The target was a DUF1871 family protein from Salinicoccus, or possibly one domain of it: MSPEAGIELYRLISDWNPLQLQAGFDYDPEIYDAISAIYESDDVHVVSRAIQEIFNQSFETVIPLAEIDPMTEQALVLKRLYNDA

Its binding site was a patch of loops and adjoining helices that mixed aromatic and acidic side chains. The starting binder was a 117-residue nanobody, numbered here sequentially along the chain: QVQLQESGGGLVEAGGSLRLSCLGSGLVSRIAIVGWFRQAPGKEREFVASIRTRGDYTNYADSVKGRFTISRDNAKNTVYLQMSSLKPEDTAVYYCAGLRRRGGYVWGQGTQVTVSS

Computed backbone of the complex, before any changes:
């Protein structure tokens, strides 16, 4: 993974902020696990379900796939952009 | 229902140390993240440190890194903030806050820390 891809993916997921965290609280453990899932598959549905489970394990909150899928699609575009460079 | 109560604030000389406690009562297993925030007179509330109630993840504001340590004692339902090398700039009301699983925040009432030069 290029450093630039990592920065952009971290920013994307942090800005998504699905649980509306207070400033200073963070998703770092979940973001790094989500980035790993993004690099393990190119299938939007596989990645979105993995991300859903990551957040459910930490927060006991099942984020609807309809809310995750658009972010996952953007993440996979970013992954391809930096891998094809 | 979850409630948080801070304690351990007081007056301390610069260079000194102080330990704050955040005691949880009620359904404390429902808290995913506990954090410390502080607010000095005339300033906005700022993040100090946070700890996950499961696992070993902690995070610190740059201004306190290396001087403050956050920890937890699950048997006592308590989160601690060990403050060392205190500076007058650390003077503030310190608040404990929790993010509940399934969403929502709980805040303590605050404890005053005053660092004299």
């Amino acid at each position: 993974m290029s450093p630039e891809a990592g920065i952009e993916l971290y920013r994307l997921i942090s800005d998504w902020n699905p649980l509306q965290l207070q400033a200073g609280f963070d998703y770092d453990p979940e973001i790094y696990d989500a980035i790993s899932a993004i690099y393990e598959s190119d299938d939007v549905h596989v990645v979105s379900r993995a991300i859903q489970e990551i957040f459910n394990q930490s927060f006991e909150t099942v984020i609807p796939l309809a809310e995750i899928d658009p972010m996952t699609e953007q993440a996979l575009v970013l992954k391809r952009l930096y891998n094809d460079a | 229902q979850v409630q948080l109560q801070e304690s351990g604030g007081g007056l301390v000389e610069a260079g000194g140390s102080l330990r704050l406690s955040c005691l949880g009562s009620g359904l404390v297993s429902r808290i995913a993240i506990v954090g410390w925030f502080r607010q000095a007179p005339g300033k906005e509330r700022e993040f100090v440190a946070s700890i996950r109630t499961r696992g070993d993840y902690t995070n610190y504001a740059d201004s306190v890194k290396g001087r403050f340590t956050i920890s937890r004692d699950n048997a006592k339902n308590t989160v601690y903030l060990q403050m060392s090398s205190l500076k007058p700039e650390d003077t503030a009301v310190y608040y404990c806050a929790g993010l509940r699983r399934r969403g929502g925040y709980v805040w303590g009432q605050g404890t005053q820390v005053t660092v004299s030069s």

All structures and outcomes came from a predictive model, not from measurement, and real binding may differ.

At the start, the binder's Ile33, Phe37, Phe47, Ser50, Leu99 and Tyr105 surrounded target Phe25, while CDR1 and CDR3 covered target Phe59. CDR2 faced the target's acidic Asp26, Asp28 and Glu30. Each step made substitutions in the baseline, the best binder design up to that point.

Step 1 made Ala32Trp in CDR1 and Leu99Met in CDR3. Both old residues had rested on target Phe59, and the leucine also on Phe25. The pair was predicted to benefit binding and entered the baseline. The tryptophan additionally reached target Glu60, and the methionine target Leu21, although binder Tyr57 and Arg101 lost some hydrogen bonding. Broader packing probably helped, but neither substitution could be credited alone.

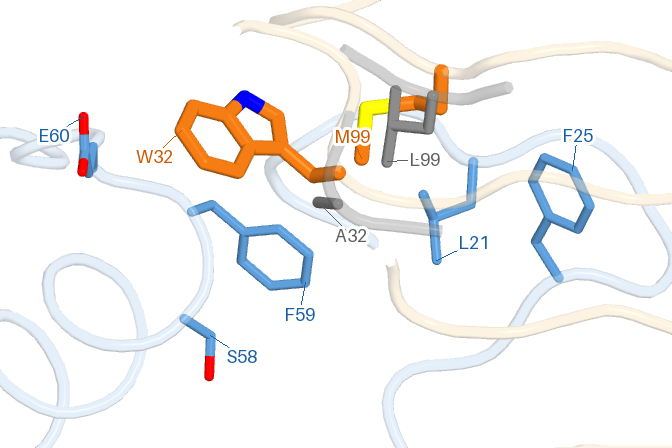
Leu99Met and Ala32Trp near target Leu21, Phe25, Phe59 and Glu60, with old side chains gray, new ones orange and target residues blue. Here and below, any dashes link polar atoms that lie close in one sampled model; the text follows the consensus of the predictions, so the two can differ.

Step 2 combined the reversion Trp32Ala with Asp56Thr in CDR2 and Arg102Gly in CDR3. The tryptophan had touched target Phe59 and Glu60, and the aspartate had no regular partner. The arginine had by then engaged target Pro18, Leu19 and Glu67. In the model this sequence bound more tightly, and all three substitutions were kept. Binder Ala32 still met target Phe59, Gly102 hydrogen-bonded to it backbone to backbone, and Thr56 stayed free. Binder Arg101 recovered its bond to the backbone of target Ser58. Glycine may have let CDR3 settle more easily, though its contribution was not isolated.

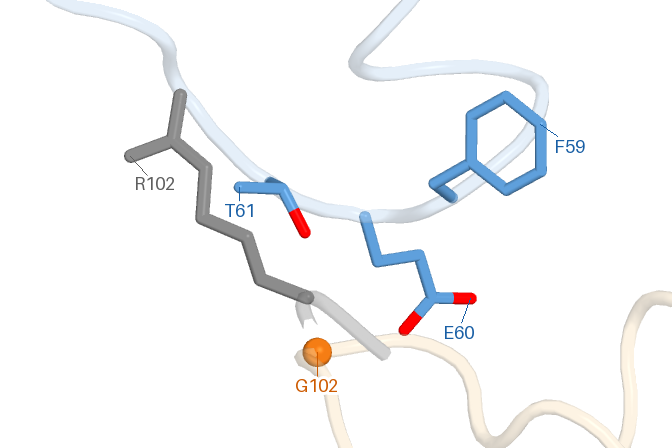
Arg102Gly beside target Phe59, Glu60 and Thr61, with the old binder overlaid on the new pose.

Step 3 paired Arg30Ser in CDR1 with Met99Leu. The arginine had formed a salt bridge with target Glu60, and the methionine had spanned target Leu19, Leu21, Phe25 and Phe59. The variant behaved as a compromised binder in the prediction and was dropped. Serine lost the salt bridge, and the branched leucine fell short of target Leu19. Either loss could have mattered.

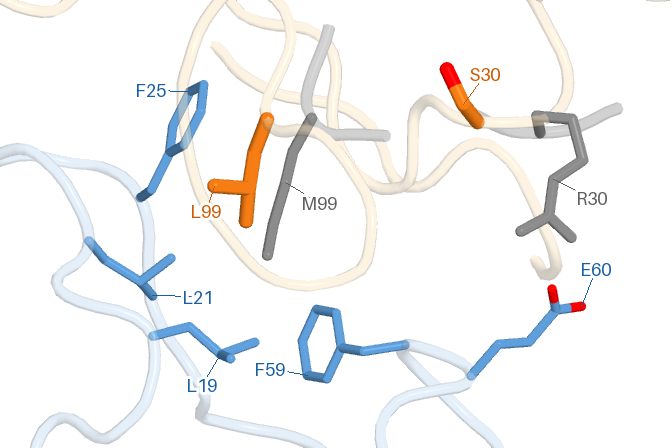
Met99Leu and Arg30Ser with target Leu19, Leu21, Phe25, Phe59 and Glu60.

Step 4 introduced Arg52Ile and Tyr57Lys in CDR2, with Tyr105Trp in CDR3. Binder Arg52 had bonded to the target's Asp26 backbone, leaned on its Pro29 and paired with its Glu30. Binder Tyr57 had hydrogen-bonded to target Asp26 and Asp28 while covering Pro29, and binder Tyr105 had met target Gln22 and Phe25. Incorporating the set was expected to reduce affinity sharply, so the baseline stood. The model could not place this variant reliably. Disruption of the polar CDR2 contacts was a plausible cause.

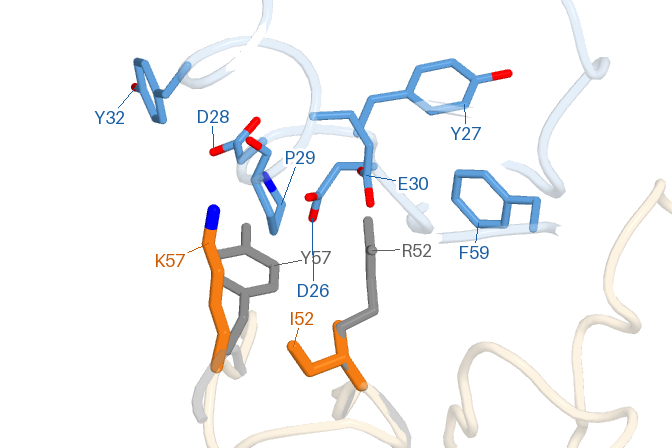
Arg52Ile and Tyr57Lys near target Asp26, Asp28, Pro29 and Glu30, with the variant overlaid on the earlier pose.

Step 5 made Arg30Glu and, in CDR2, Arg54Pro. Binder Arg30 had paired with target Glu60, while binder Arg54 had only grazed target Gln57 and Glu60. These made for a worse predicted binder and were not kept. Neither new residue held a contact. Reversing a charge near an acidic surface was probably unfavorable, and proline may have constrained the loop.

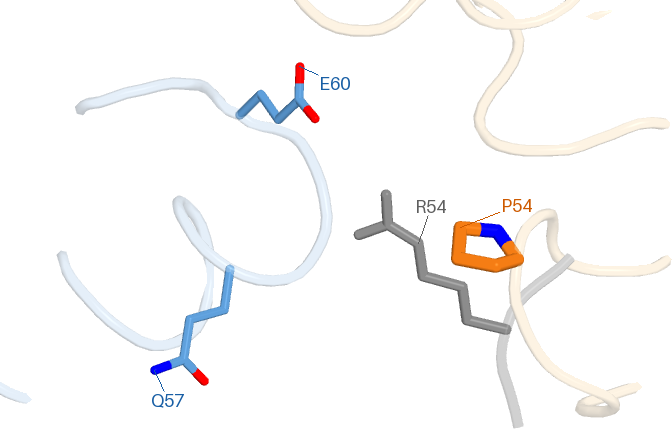
Arg54Pro with target Gln57 and Glu60.

Step 6 made Val28Thr in CDR1 and Arg100Leu in CDR3, where neither old residue had a lasting target contact. This variant was computed to bind more tightly than the baseline and replaced it. The new residues also stayed off the target, so the contacts did not explain the gain.

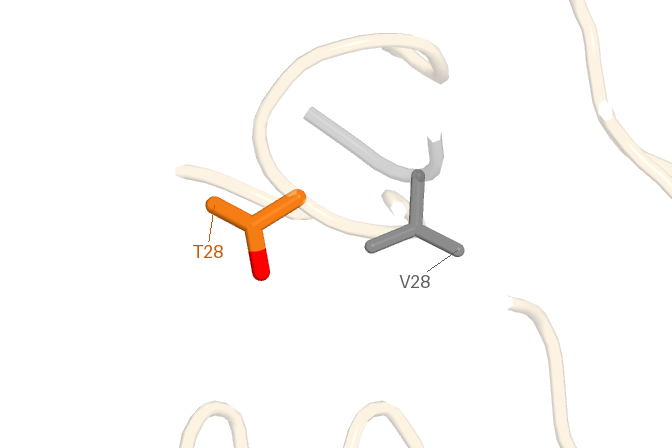
Val28Thr, with the old binder overlaid on the new pose and no target residue near enough to draw.

Step 7 combined Tyr57Leu and Gly102Leu. The tyrosine had engaged target Asp26, Asp28 and Pro29, and the glycine the backbone of target Phe59. The pair was predicted to be highly detrimental to binding and was discarded. No dependable arrangement of the complex emerged. Leucine lacked the tyrosine's hydrogen-bonding hydroxyl, and in place of glycine it may have crowded CDR3.

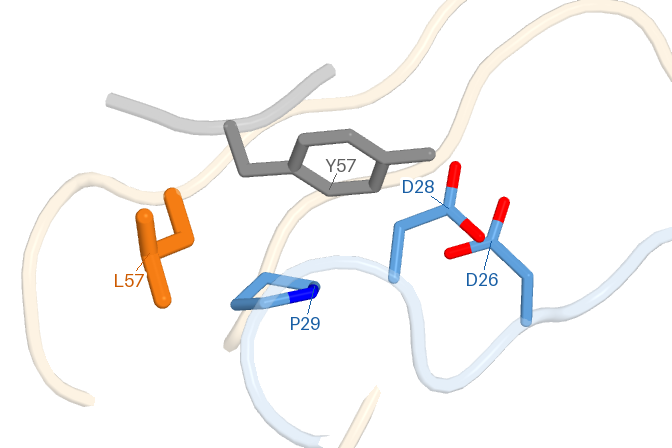
Tyr57Leu with target Asp26, Asp28 and Pro29.

Step 8 tried Ala32Leu and Arg52Asn. The alanine had touched target Phe59, and the arginine target Asp26, Pro29 and Glu30. As modelled, the sequence bound far more loosely and was set aside. Its position on the target was uncertain, but a short, neutral asparagine was unlikely to replace the arginine's reach and charge.

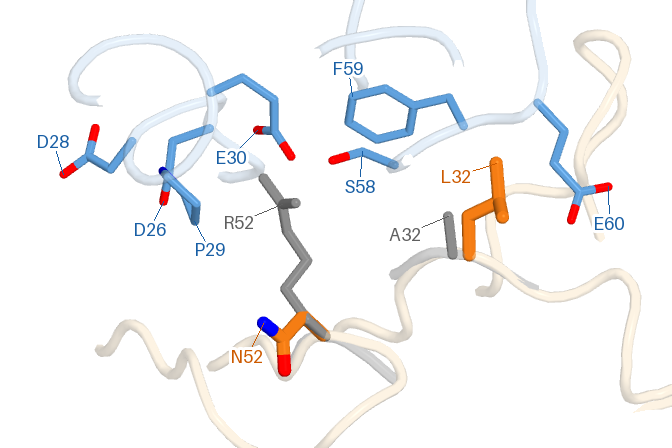
Arg52Asn and Ala32Leu near target Asp26, Glu30 and Phe59, with the variant overlaid on the earlier pose.

Step 9 grouped Arg52Asn with Met99Leu and Gly104Ser in CDR3. The arginine had bridged to target Glu30, the methionine had lain against the target's leucines and phenylalanines, and the glycine had no stable partner. The variant behaved as a severely compromised binder in the model and was rejected. It could not be positioned with confidence. The loss of arginine, shared with step 8, was a likely contributor.

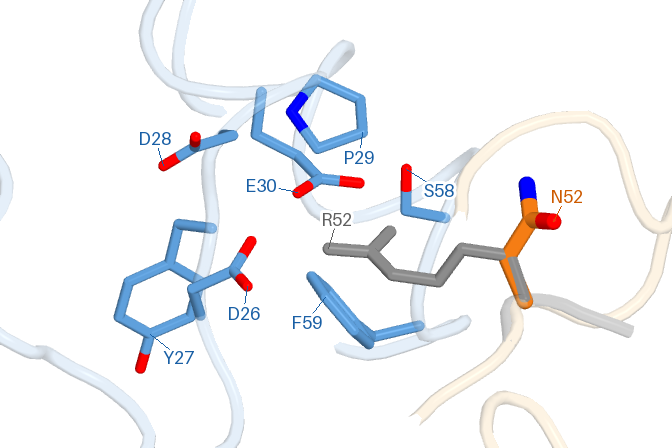
Arg52Asn near target Asp26, Pro29 and Glu30, with the variant overlaid on the earlier pose.

Step 10 made Asn59Gln in CDR2 and Gly102Val. The asparagine had hydrogen-bonded to target Asp26, and the glycine to target Phe59. Incorporating both was predicted to reduce affinity, and neither was retained. The longer glutamine kept target Asp26 and added Gly24 and Phe25. However, valine lost the backbone bond, and binder Met99 left target Leu19 and Phe25. The CDR3 losses apparently outweighed the added contacts.

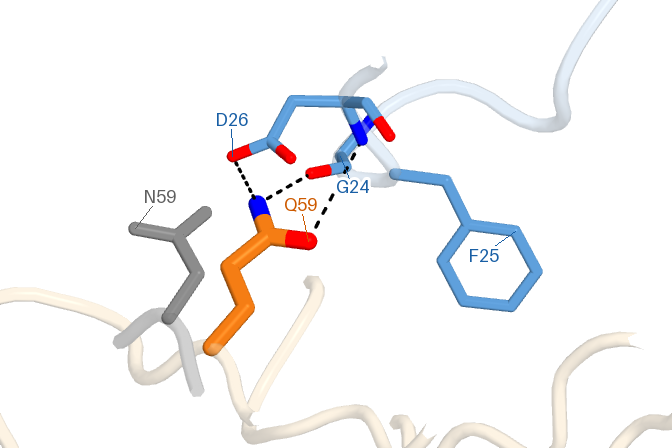
Asn59Gln with target Gly24, Phe25 and Asp26.

Step 11 combined Ile33Lys in CDR1 with Arg52Tyr. The isoleucine had touched target Phe25 and Phe59, and the arginine target Asp26, Pro29 and Glu30. The pair made for a much worse binder by prediction and was dropped. Lysine formed a salt bridge with target Asp26 but left Phe59. Tyrosine met target Pro29 and Phe59 but offered Glu30 a hydrogen bond without a charge. Binder Phe47 and Met99 came off target Phe25, suggesting that the hydrophobic cluster had been disturbed.

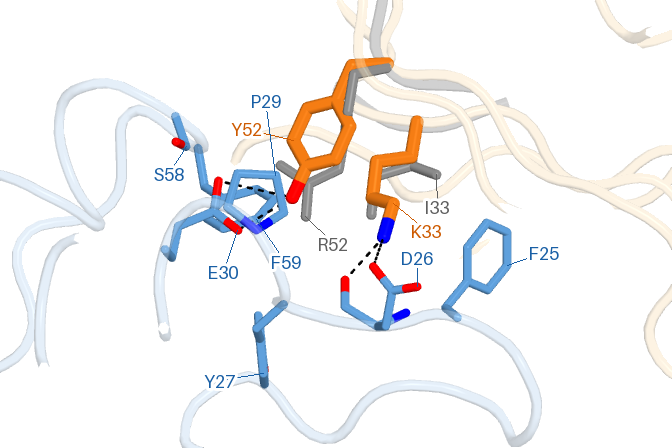
Arg52Tyr and Ile33Lys with target Phe25, Asp26, Glu30 and Phe59.

Step 12 made Tyr57Trp and Gly102Leu, at residues that had engaged target Asp26, Asp28 and Pro29, and target Phe59, respectively. This variant was computed to bind far less tightly than the baseline, which remained. Tryptophan still bonded to target Asp26 and reached Tyr32, but lost the hydrogen bond to Asp28. Leucine merely brushed target Phe59 and Glu60. Extra bulk seemed a poor exchange for those hydrogen bonds.

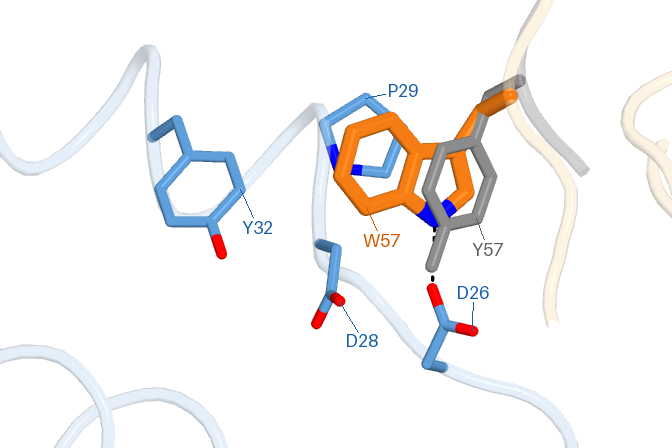
Tyr57Trp with target Asp26, Asp28, Pro29 and Tyr32.

Step 13 paired the reversion Thr28Val with Gly102Thr. The old threonine had been clear of the target, and the glycine bonded to target Phe59. The pair was predicted to be strongly detrimental to binding and was not adopted. Neither new residue kept a contact, and despite gains in CDR2, binder Met99 lost target Leu19. The resemblance to step 10 suggested that a branched side chain in place of glycine shifted CDR3.

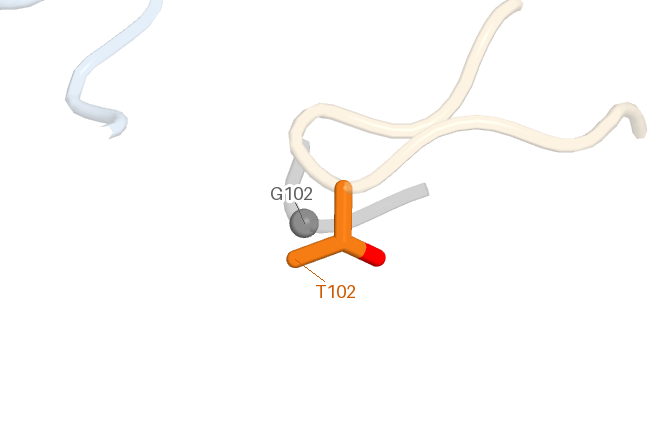
Gly102Thr, with the old binder overlaid on the new pose and no target residue near enough to draw.

Step 14 made Arg52Ile and Asn59Gly. Both old side chains had hydrogen-bonded to target Asp26, and the arginine also met Pro29 and Glu30. The sequence bound far more loosely in the model and was discarded. No trustworthy pose resulted, perhaps because neither replacement had a polar side chain for this acidic stretch.

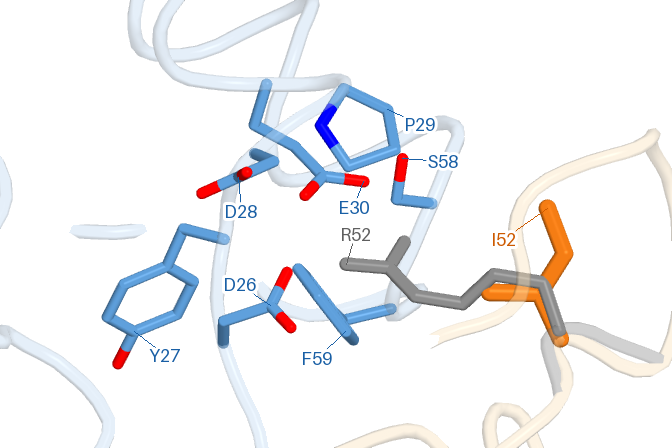
Arg52Ile near target Asp26, Pro29 and Glu30, with the variant overlaid on the earlier pose.

Step 15 introduced Arg54Asn and Tyr57Asn. In this baseline the arginine had a salt bridge with target Glu60, and the tyrosine held target Asp26, Asp28 and Pro29. The variant was modelled as a compromised binder and left behind. Binder Asn54 lost contact, and Asn57 kept only target Pro29. The asparagines were probably too short, and a bridge from binder Arg30 to target Glu60 did not appear to compensate.

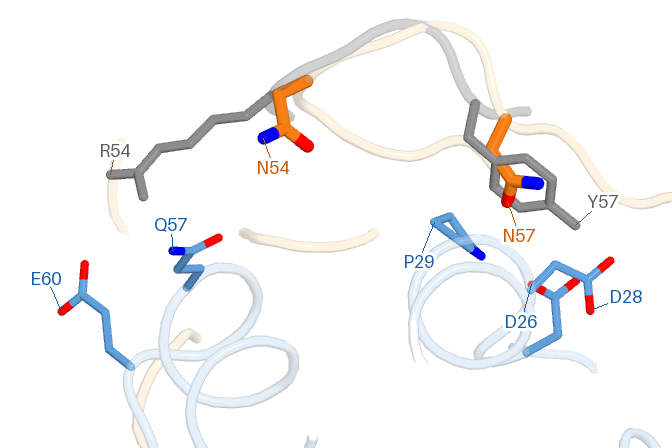
Tyr57Asn and Arg54Asn with target Asp26, Asp28, Pro29 and Glu60.

Step 16 combined Ala32Leu and Met99Leu. Both old residues had touched target Phe59, and the methionine also Leu19, Leu21 and Phe25. Incorporating them was expected to reduce affinity greatly, so the baseline stayed. Binder Leu99 retained only target Leu21 and Phe59. Binder Leu32 met that phenylalanine too, but its neighbor Ile33 lost it. The leucines may have fitted poorly together; size alone was a doubtful explanation, given the tryptophan accepted in step 1.

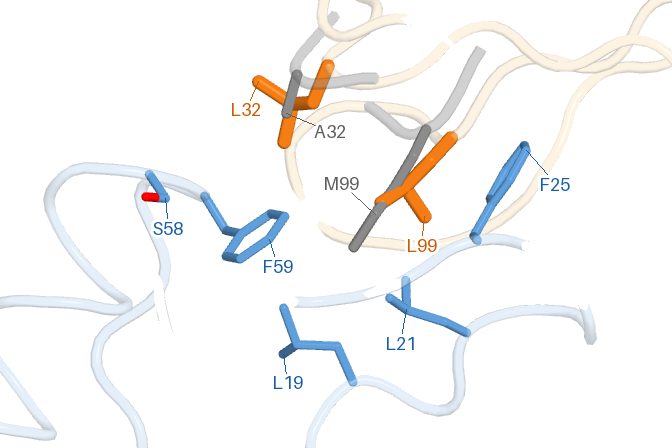
Met99Leu and Ala32Leu with target Leu19, Leu21, Phe25 and Phe59.

Step 17 made Arg52Asn and Met99Leu, replacing the partner of target Glu30 and the residue spanning the target's hydrophobic patch. This variant was predicted to bind much less tightly than the baseline and was rejected. Its placement was unresolved, but the result suggested that step 9 would have fared badly even without Gly104Ser.

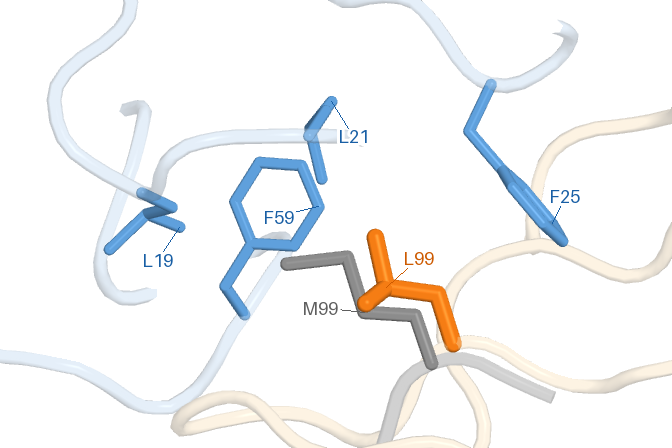
Met99Leu with target Leu19, Leu21, Phe25 and Phe59.

The best design came from step 6 and was predicted to bind far better than the start, with a confidently modelled interface. It carried Val28Thr, Asp56Thr, Leu99Met, Arg100Leu and Arg102Gly: QVQLQESGGGLVEAGGSLRLSCLGSGLTSRIAIVGWFRQAPGKEREFVASIRTRGTYTNYADSVKGRFTISRDNAKNTVYLQMSSLKPEDTAVYYCAGMLRGGGYVWGQGTQVTVSS

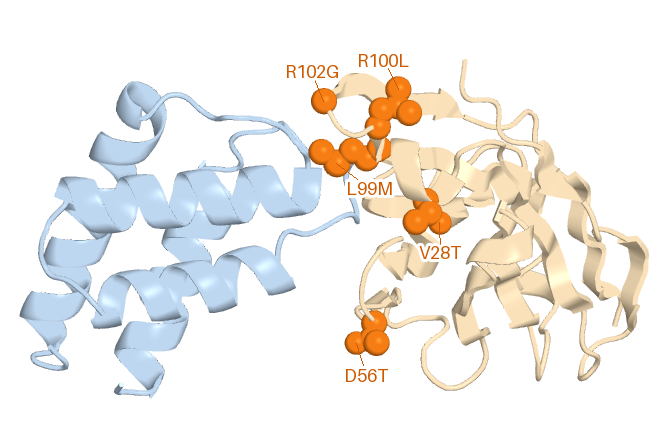
The final complex, with the target pale blue, the binder pale orange and side chains that differ from the start as orange spheres.

Because substitutions always came in groups, preferences at single positions remained inferences. The predictions favored a hydrophobic cover for target Phe25 and Phe59, built from binder Ala32, Ile33, Phe37, Phe47 and Tyr105, with a flexible Met99 extending to target Leu19 and Leu21. Against target Asp26, Asp28 and Glu30, they favored the binder's long, positive Arg52 and its hydrogen-bonding Tyr57 and Asn59. Binder Arg54 complemented target Glu60, while binder Arg101 and Gly102 bonded to the backbone of target Ser58 and Phe59. Binder Thr28, Thr56 and Leu100 accompanied gains without steady contacts.

The predictions disfavored every variant that replaced binder Arg52 or Tyr57, returned position 99 to leucine, or put leucine, valine or threonine at 102. They also argued against placing a charge in the hydrophobic cluster or removing positive charge near target Glu60.